Our target was FliJ from Sphingorhabdus, a protein of the bacterial flagellar export machinery. The site was a largely helical surface, with leucines, isoleucines and alanines set among charged and polar residues.

The target sequence was: MTQNVDRRARIVRVRTAESRIAQMELAKAKGSANQIRSIVDRIVALNNENVATSGTTDGMALAAIAETRVRLDTALRATSVPLEQAMQRVQRQQKNSIHTELREQGARRLLEKAEVERAKHNERKAAHARCHPGTGTKGEDI

We started from this 70-residue minibinder: PPPPPLSDAALASLSDAEFRAVVREALRSAKEVTRRLLERRTRSGSGSEADKESLRRQIGLFSPLMELLA

Co-folded model of the target and the binder:
């Protein structure tokens, strides 16, 4: 009885640690993806400002607008693969976090079951000792 | 002349610091183009004050993003 509870308690500790690590890794992956997404959004906003300034029609202004758009497109292209990879890491870490949480919950249910069975066993022993005083049975100490 | 664009494979191999440097340099380049246009309009007296103020505002948008990437 006590050995099963002790075994289940050790398993819960392992599953809890795994779940905490998975939560930390998910938060890290989300932070990385959010930073790249913020960079993308700000570059898009700069592109939108470049169009708004095209109210002039002289050739120098049109050339500057075109060159600026090329530079901003270069910046956006540099973000596309890193963002995709960061989002894929988030997706993988979300799946892992869910999996470790479910394993922790399962381990906790098994520990609770083992504790209930120990409590039932101890009550049966106590009831027997009340009915048979002096038999000298020795239970475990807590 | 501007450097050739990086391939998708080269972009995928960049470290975080290298990615930031590539984006920051592209932004620096774009800011410089905008600054040069403002200077020309200021020297020549061409363009409205609204146009010049718009260019000043655009120049101001680059610096905070470049600092974020530094």
């Amino acid at each position: 009885m006590t050995q099963n509870v002790d075994r289940r308690a050790r398993i819960v500790r392992v599953r809890t640690a795994e779940s905490r690590i998975a939560q930390m890794e998910l938060a890290k992956a989300k932070g990385s993806a959010n930073q790249i997404r913020s960079i993308v959004d700000r570059i898009v906003a700069l592109n939108n400002e470049n169009v708004a300034t095209s109210g002039t029609t002289d050739g120098m202004a049109l050339a500057a607008i075109a060159e600026t758009r090329v530079r901003l497109d270069t910046a956006l292209r540099a973000t596309s693969v890193p963002l995709e990879q960061a989002m894929q890491r988030v997706q993988r870490q979300q799946k892992n976090s869910i999996h470790t949480e479910l394993r922790e919950q399962g381990a906790r249910r098994l520990l609770e079951k083992a504790e209930v069975e120990r409590a039932k066993h101890n009550e049966r022993k106590a009831a027997h000792a009340r009915c048979h005083p002096g038999t000298g049975t020795k239970g475990e100490d807590i | 002349p501007p450097p050739p664009p990086l391939s998708d494979a080269a972009l995928a191999s960049l470290s975080d610091a290298e990615f930031r440097a590539v984006v920051r340099e592209a932004l620096r380049s774009a800011k410089e183009v905008t600054r040069r246009l403002l200077e020309r309009r200021t020297r020549s007296g061409s363009g409205s004050e609204a146009d010049k103020e718009s260019l000043r505002r655009q120049i101001g948008l680059f610096s905070p993003l470049m600092e974020l990437l530094a």

Every structure and every effect on binding here came from computer prediction, and none was measured. Each mutant was built on the best design so far, the baseline, and compared with it.

With lysine in place of Val33, in its second helix, the binder was predicted to bind far worse. Valine had rested against the target's Ala64 and Glu67, whereas the mutant could not be placed reliably. A long, charged side chain probably suited this close fit poorly, even with a glutamate nearby.

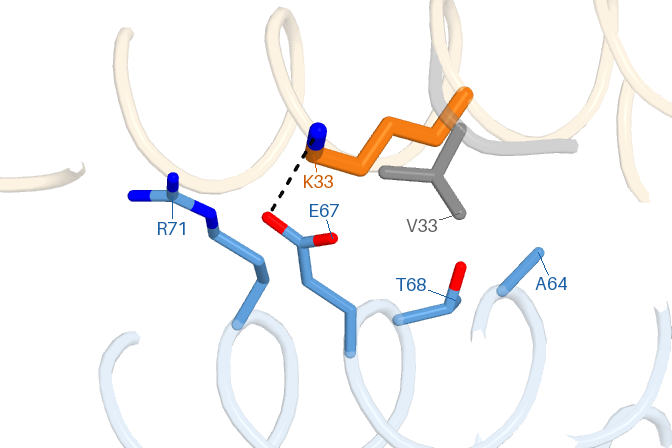
Lysine (orange) in place of Val33 (gray), with the target's Ala64, Glu67, Thr68 and Arg71 (blue). The close-ups each come from a single predicted structure, whose polar contacts are dashed; only those that persist from model to model count as bonds in the text.

For arginine in place of Leu37, one turn along, the modelled interface was about as good as the baseline's. Leucine had touched the target's Ala61 and Ala64; arginine touched Ala64 and Ile65, its hydrocarbon stem perhaps standing in for leucine. The binder's Arg40 also gained a salt bridge to the target's Asp58.

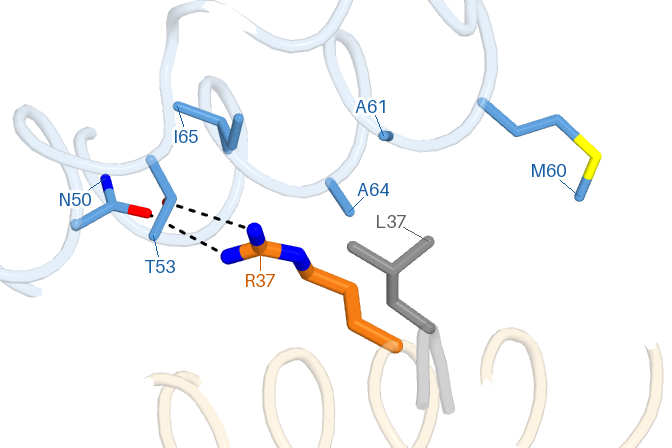
Arginine in place of Leu37, with target residues including Ala61, Ala64 and Ile65.

Given tyrosine in place of Ser29, the complex was expected to hold much as before. Serine had leaned on the target's Arg71. Tyrosine kept that contact and hydrogen-bonded to Glu67, but the new bond, amid small contact shifts elsewhere, brought no clear benefit.

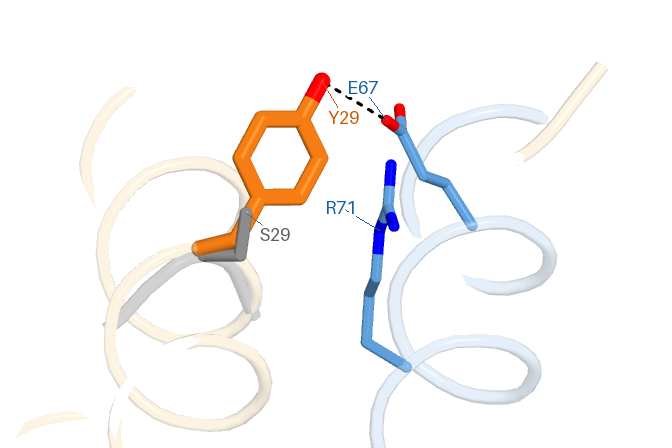
Tyrosine in place of Ser29, with the target's Glu67 and Arg71.

What happened with aspartate in place of Pro2 was that predicted binding stayed put. Proline, in the binder's opening loop, had touched the target's Arg71, while aspartate found no lasting partner. That contact was apparently dispensable.

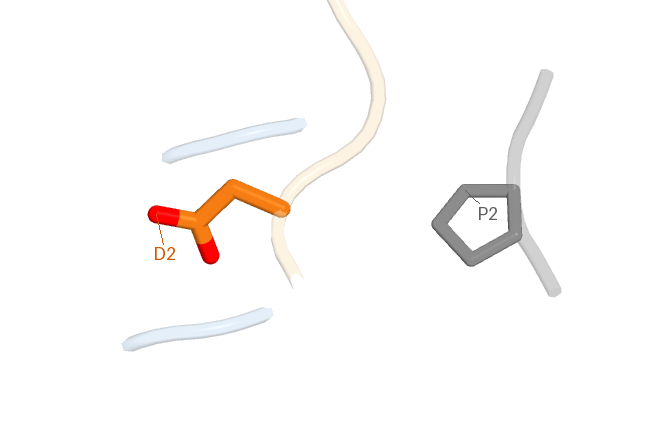
Aspartate in place of Pro2, with the old binder overlaid on the new pose and no target residue near enough to draw.

When glutamine went in place of Pro5, the binder was computed to bind about equally well. Proline had grazed the target's Arg77, and glutamine only brushed Val70, Thr74 and Arg77, so little seemed to depend on either.

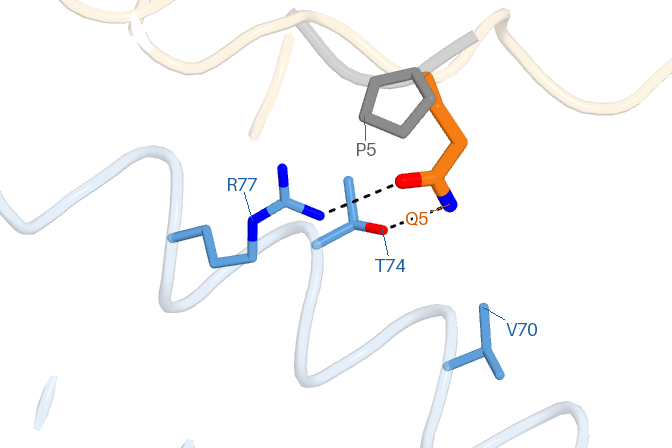
Glutamine in place of Pro5, with the target's Val70, Thr74 and Arg77.

For isoleucine in place of Val33, the predicted interface was better than the baseline's. Isoleucine met the same target residues, Ala64 and Glu67, and its extra carbon plausibly filled the space more fully while staying nonpolar, unlike lysine. Elsewhere, the binder's Arg40 paired with the target's Asp58 and its Leu68 reached Gln35 and Ile39, though its Leu37 left Ala64. This mutant became the baseline.

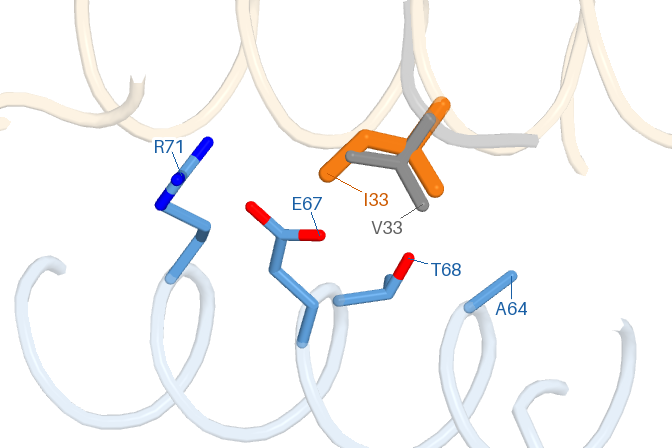
Isoleucine in place of Val33, with the target's Ala64, Glu67, Thr68 and Arg71.

Owing to tryptophan in place of Phe19, the modelled complex strengthened greatly. In the baseline, this second-helix phenylalanine had lain against the target's Ala78, Thr79 and Pro82. Tryptophan covered Ile36, Thr79 and Pro82, and the binder's Val22 took up Ala78. The broader ring probably spanned this mostly nonpolar patch better. Meanwhile, the binder's Arg41 took over the salt bridge from Arg40, and its Leu68 left the target's Gln35. The replacement was carried forward alongside Ile33.

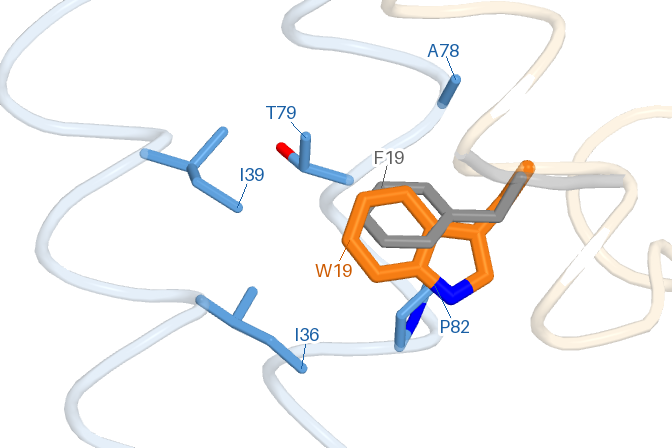
Tryptophan in place of Phe19, with the target's Ile36, Ile39, Ala78, Thr79 and Pro82.

With methionine in place of Gln58, in the binder's third helix, predicted binding hardly moved. Glutamine had rested on the target's Glu49, and methionine added Asn50. Both neighbours were polar, perhaps offering a greasier side chain little advantage.

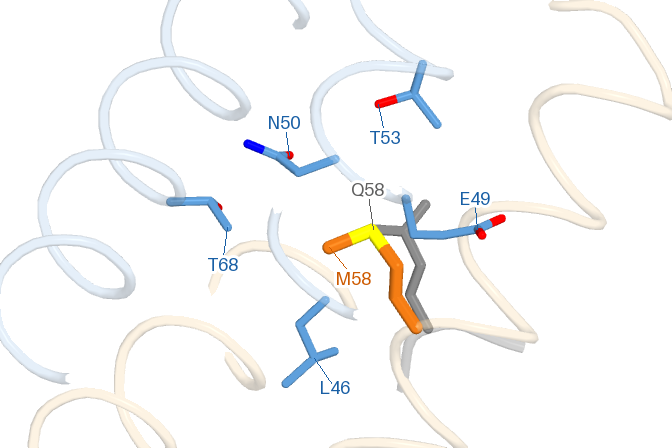
Methionine in place of Gln58, with target residues including Glu49 and Asn50.

With arginine in place of Leu37, now on the updated baseline, the binder was predicted to bind about as well. Contact moved from the target's Ala61 to Ala64 and Ile65, and the binder's Arg41 lost its salt bridge. The position thus tolerated arginine in both settings.

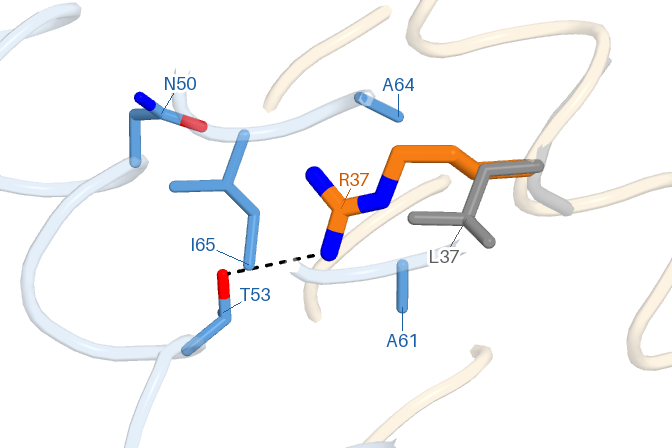
Arginine in place of Leu37 on the updated baseline, with target residues including Ala61, Ala64 and Ile65.

For phenylalanine in place of Ala26, the computed interface was worse than the baseline's. Alanine, in the second helix, had sat against the target's Ala75, and the ring reached Arg71 and Thr74 as well. Despite some gains elsewhere, the binder's Leu6 and Leu11 lost hold of the target's Arg77, and its Val22 left Ala78. The bulk may have pried that end of the interface open.

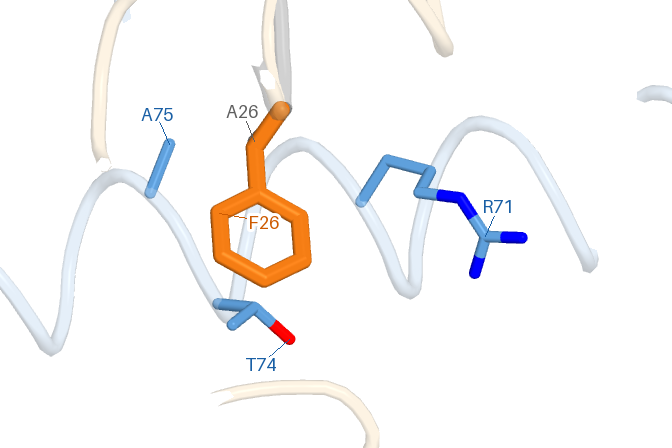
Phenylalanine in place of Ala26, with the target's Arg71, Thr74 and Ala75.

Owing to glutamate in place of Leu27, the predicted complex weakened severely. Leucine had only skimmed the target's Ile43, Leu46 and Leu72, yet the mutant had no dependable binding pose. Those neighbours were all hydrophobic, so a charge there was probably costly to bury; it may also have unsettled the binder's own fold.

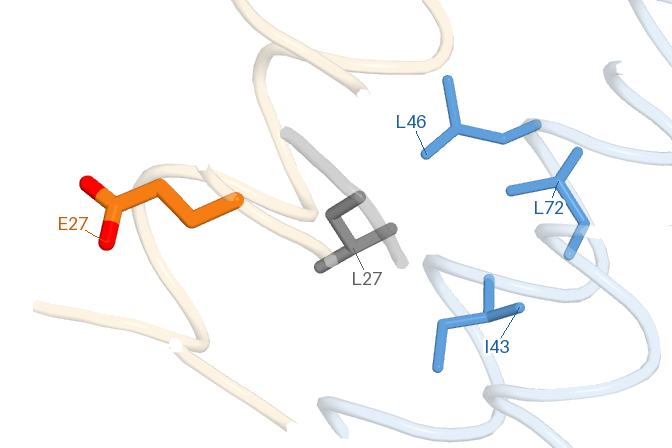
Glutamate in place of Leu27, overlaid on the earlier design's pose, with the target's Ile43, Leu46 and Leu72.

What happened with asparagine in place of Asp8, in the first helix, was that expected binding held level. A salt bridge to the target's Arg77 became a hydrogen bond, suggesting that a neutral polar partner sufficed.

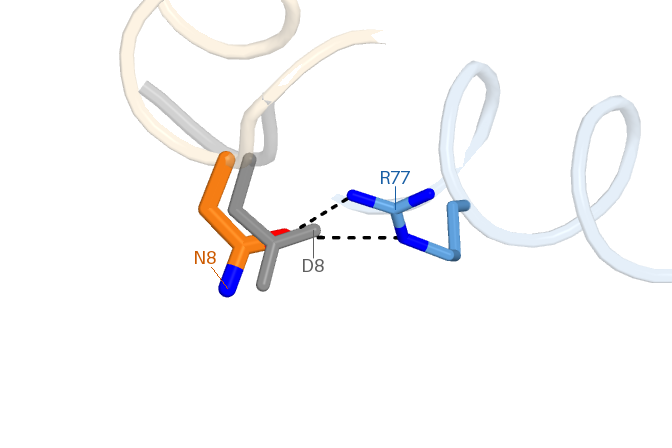
Asparagine in place of Asp8, with the target's Arg77.

When arginine went in place of Asp51, in the third helix, the binder was predicted to bind about equally well. Aspartate had just grazed the target's loop residue Thr56, and arginine settled against it, while the binder's Arg41 lost its salt bridge. This edge seemed to accept either charge.

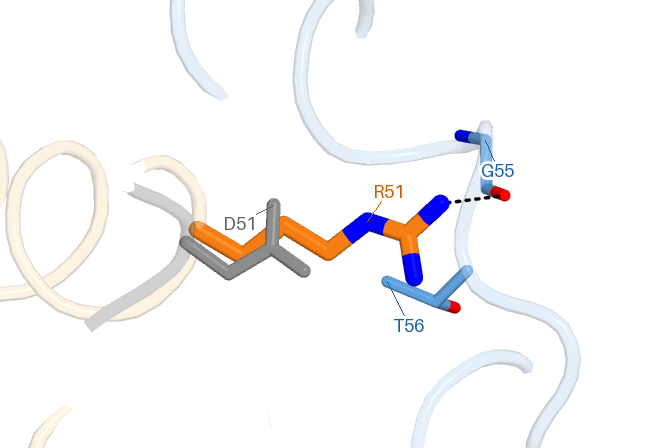
Arginine in place of Asp51, with the target's Gly55 and Thr56.

For glutamate in place of Asp8, the modelled interface roughly matched the baseline's. The longer acid kept the salt bridge to the target's Arg77, so neither length nor charge appeared critical here.

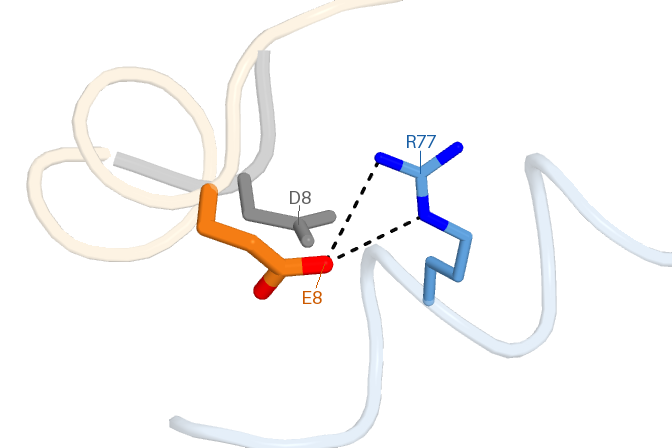
Glutamate in place of Asp8, with the target's Arg77.

Given tyrosine in place of Phe62, the complex was expected to stay about as strong. Both rings, projecting from the third helix, lay against the target's Leu46, and the added hydroxyl made no hydrogen bond to the target.

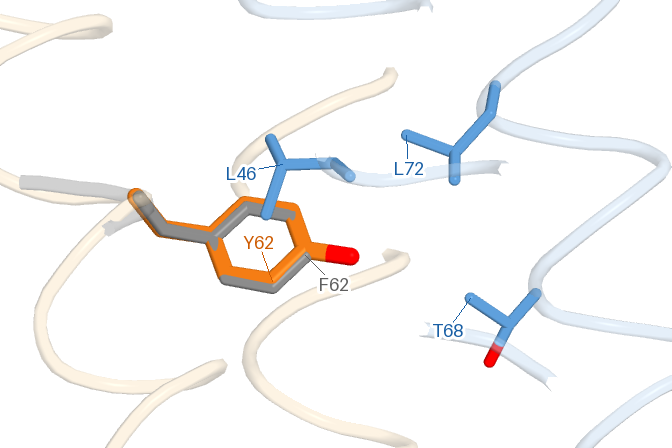
Tyrosine in place of Phe62, with the target's Leu46, Thr68 and Leu72.

With isoleucine in place of Leu69, predicted binding stayed roughly where it was. These similarly sized hydrophobic residues both met the target's Ile39. A new backbone hydrogen bond between the binder's Leu68 and the target's Gln35 made no evident difference.

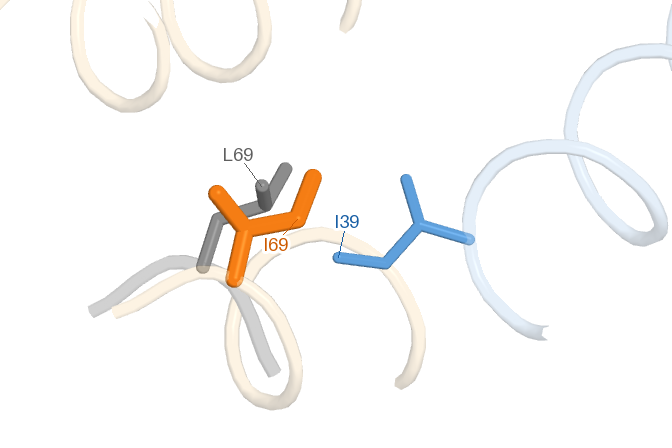
Isoleucine in place of Leu69, with the target's Ile39.

The best design overall therefore carried two replacements, isoleucine in place of Val33 and tryptophan in place of Phe19. Its interface was modelled with confidence, and it was predicted to bind far better than the starting design.

Its sequence was: PPPPPLSDAALASLSDAEWRAVVREALRSAKEITRRLLERRTRSGSGSEADKESLRRQIGLFSPLMELLA

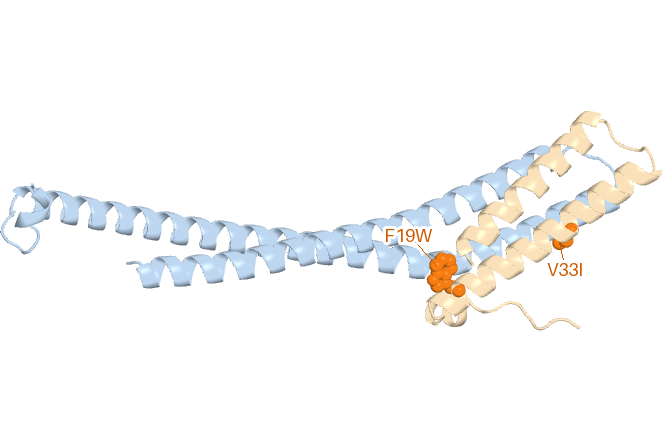
The whole final complex, with the target pale blue, the binder pale orange and the changed side chains, Trp19 and Ile33, as orange spheres.

So what did this target want? The predictions favored well-fitted nonpolar side chains along the binder's second helix: a broad aromatic at position 19 over the target's Ile36, Thr79 and Pro82, isoleucine at 33 against Ala64 and Glu67, a small residue at 26 facing Ala75, and leucine at 27 near Ile43, Leu46 and Leu72. They disfavored lysine at 33, glutamate at 27 and a bulky ring at 26.

In the third helix, the binder's Leu61, Phe62, Leu65 and Leu69 covered the target's Ile39, Ile43 and Leu46, with similar side chains tolerated at 62 and 69. Salt bridges joined the binder's Asp8, Arg41 and Arg57 to the target's Arg77, Asp58 and Glu49, respectively, though the first two could be lost at no clear predicted cost. Extra polar contacts earned little; what the predictions favored was slightly more hydrophobic bulk where there was room for it.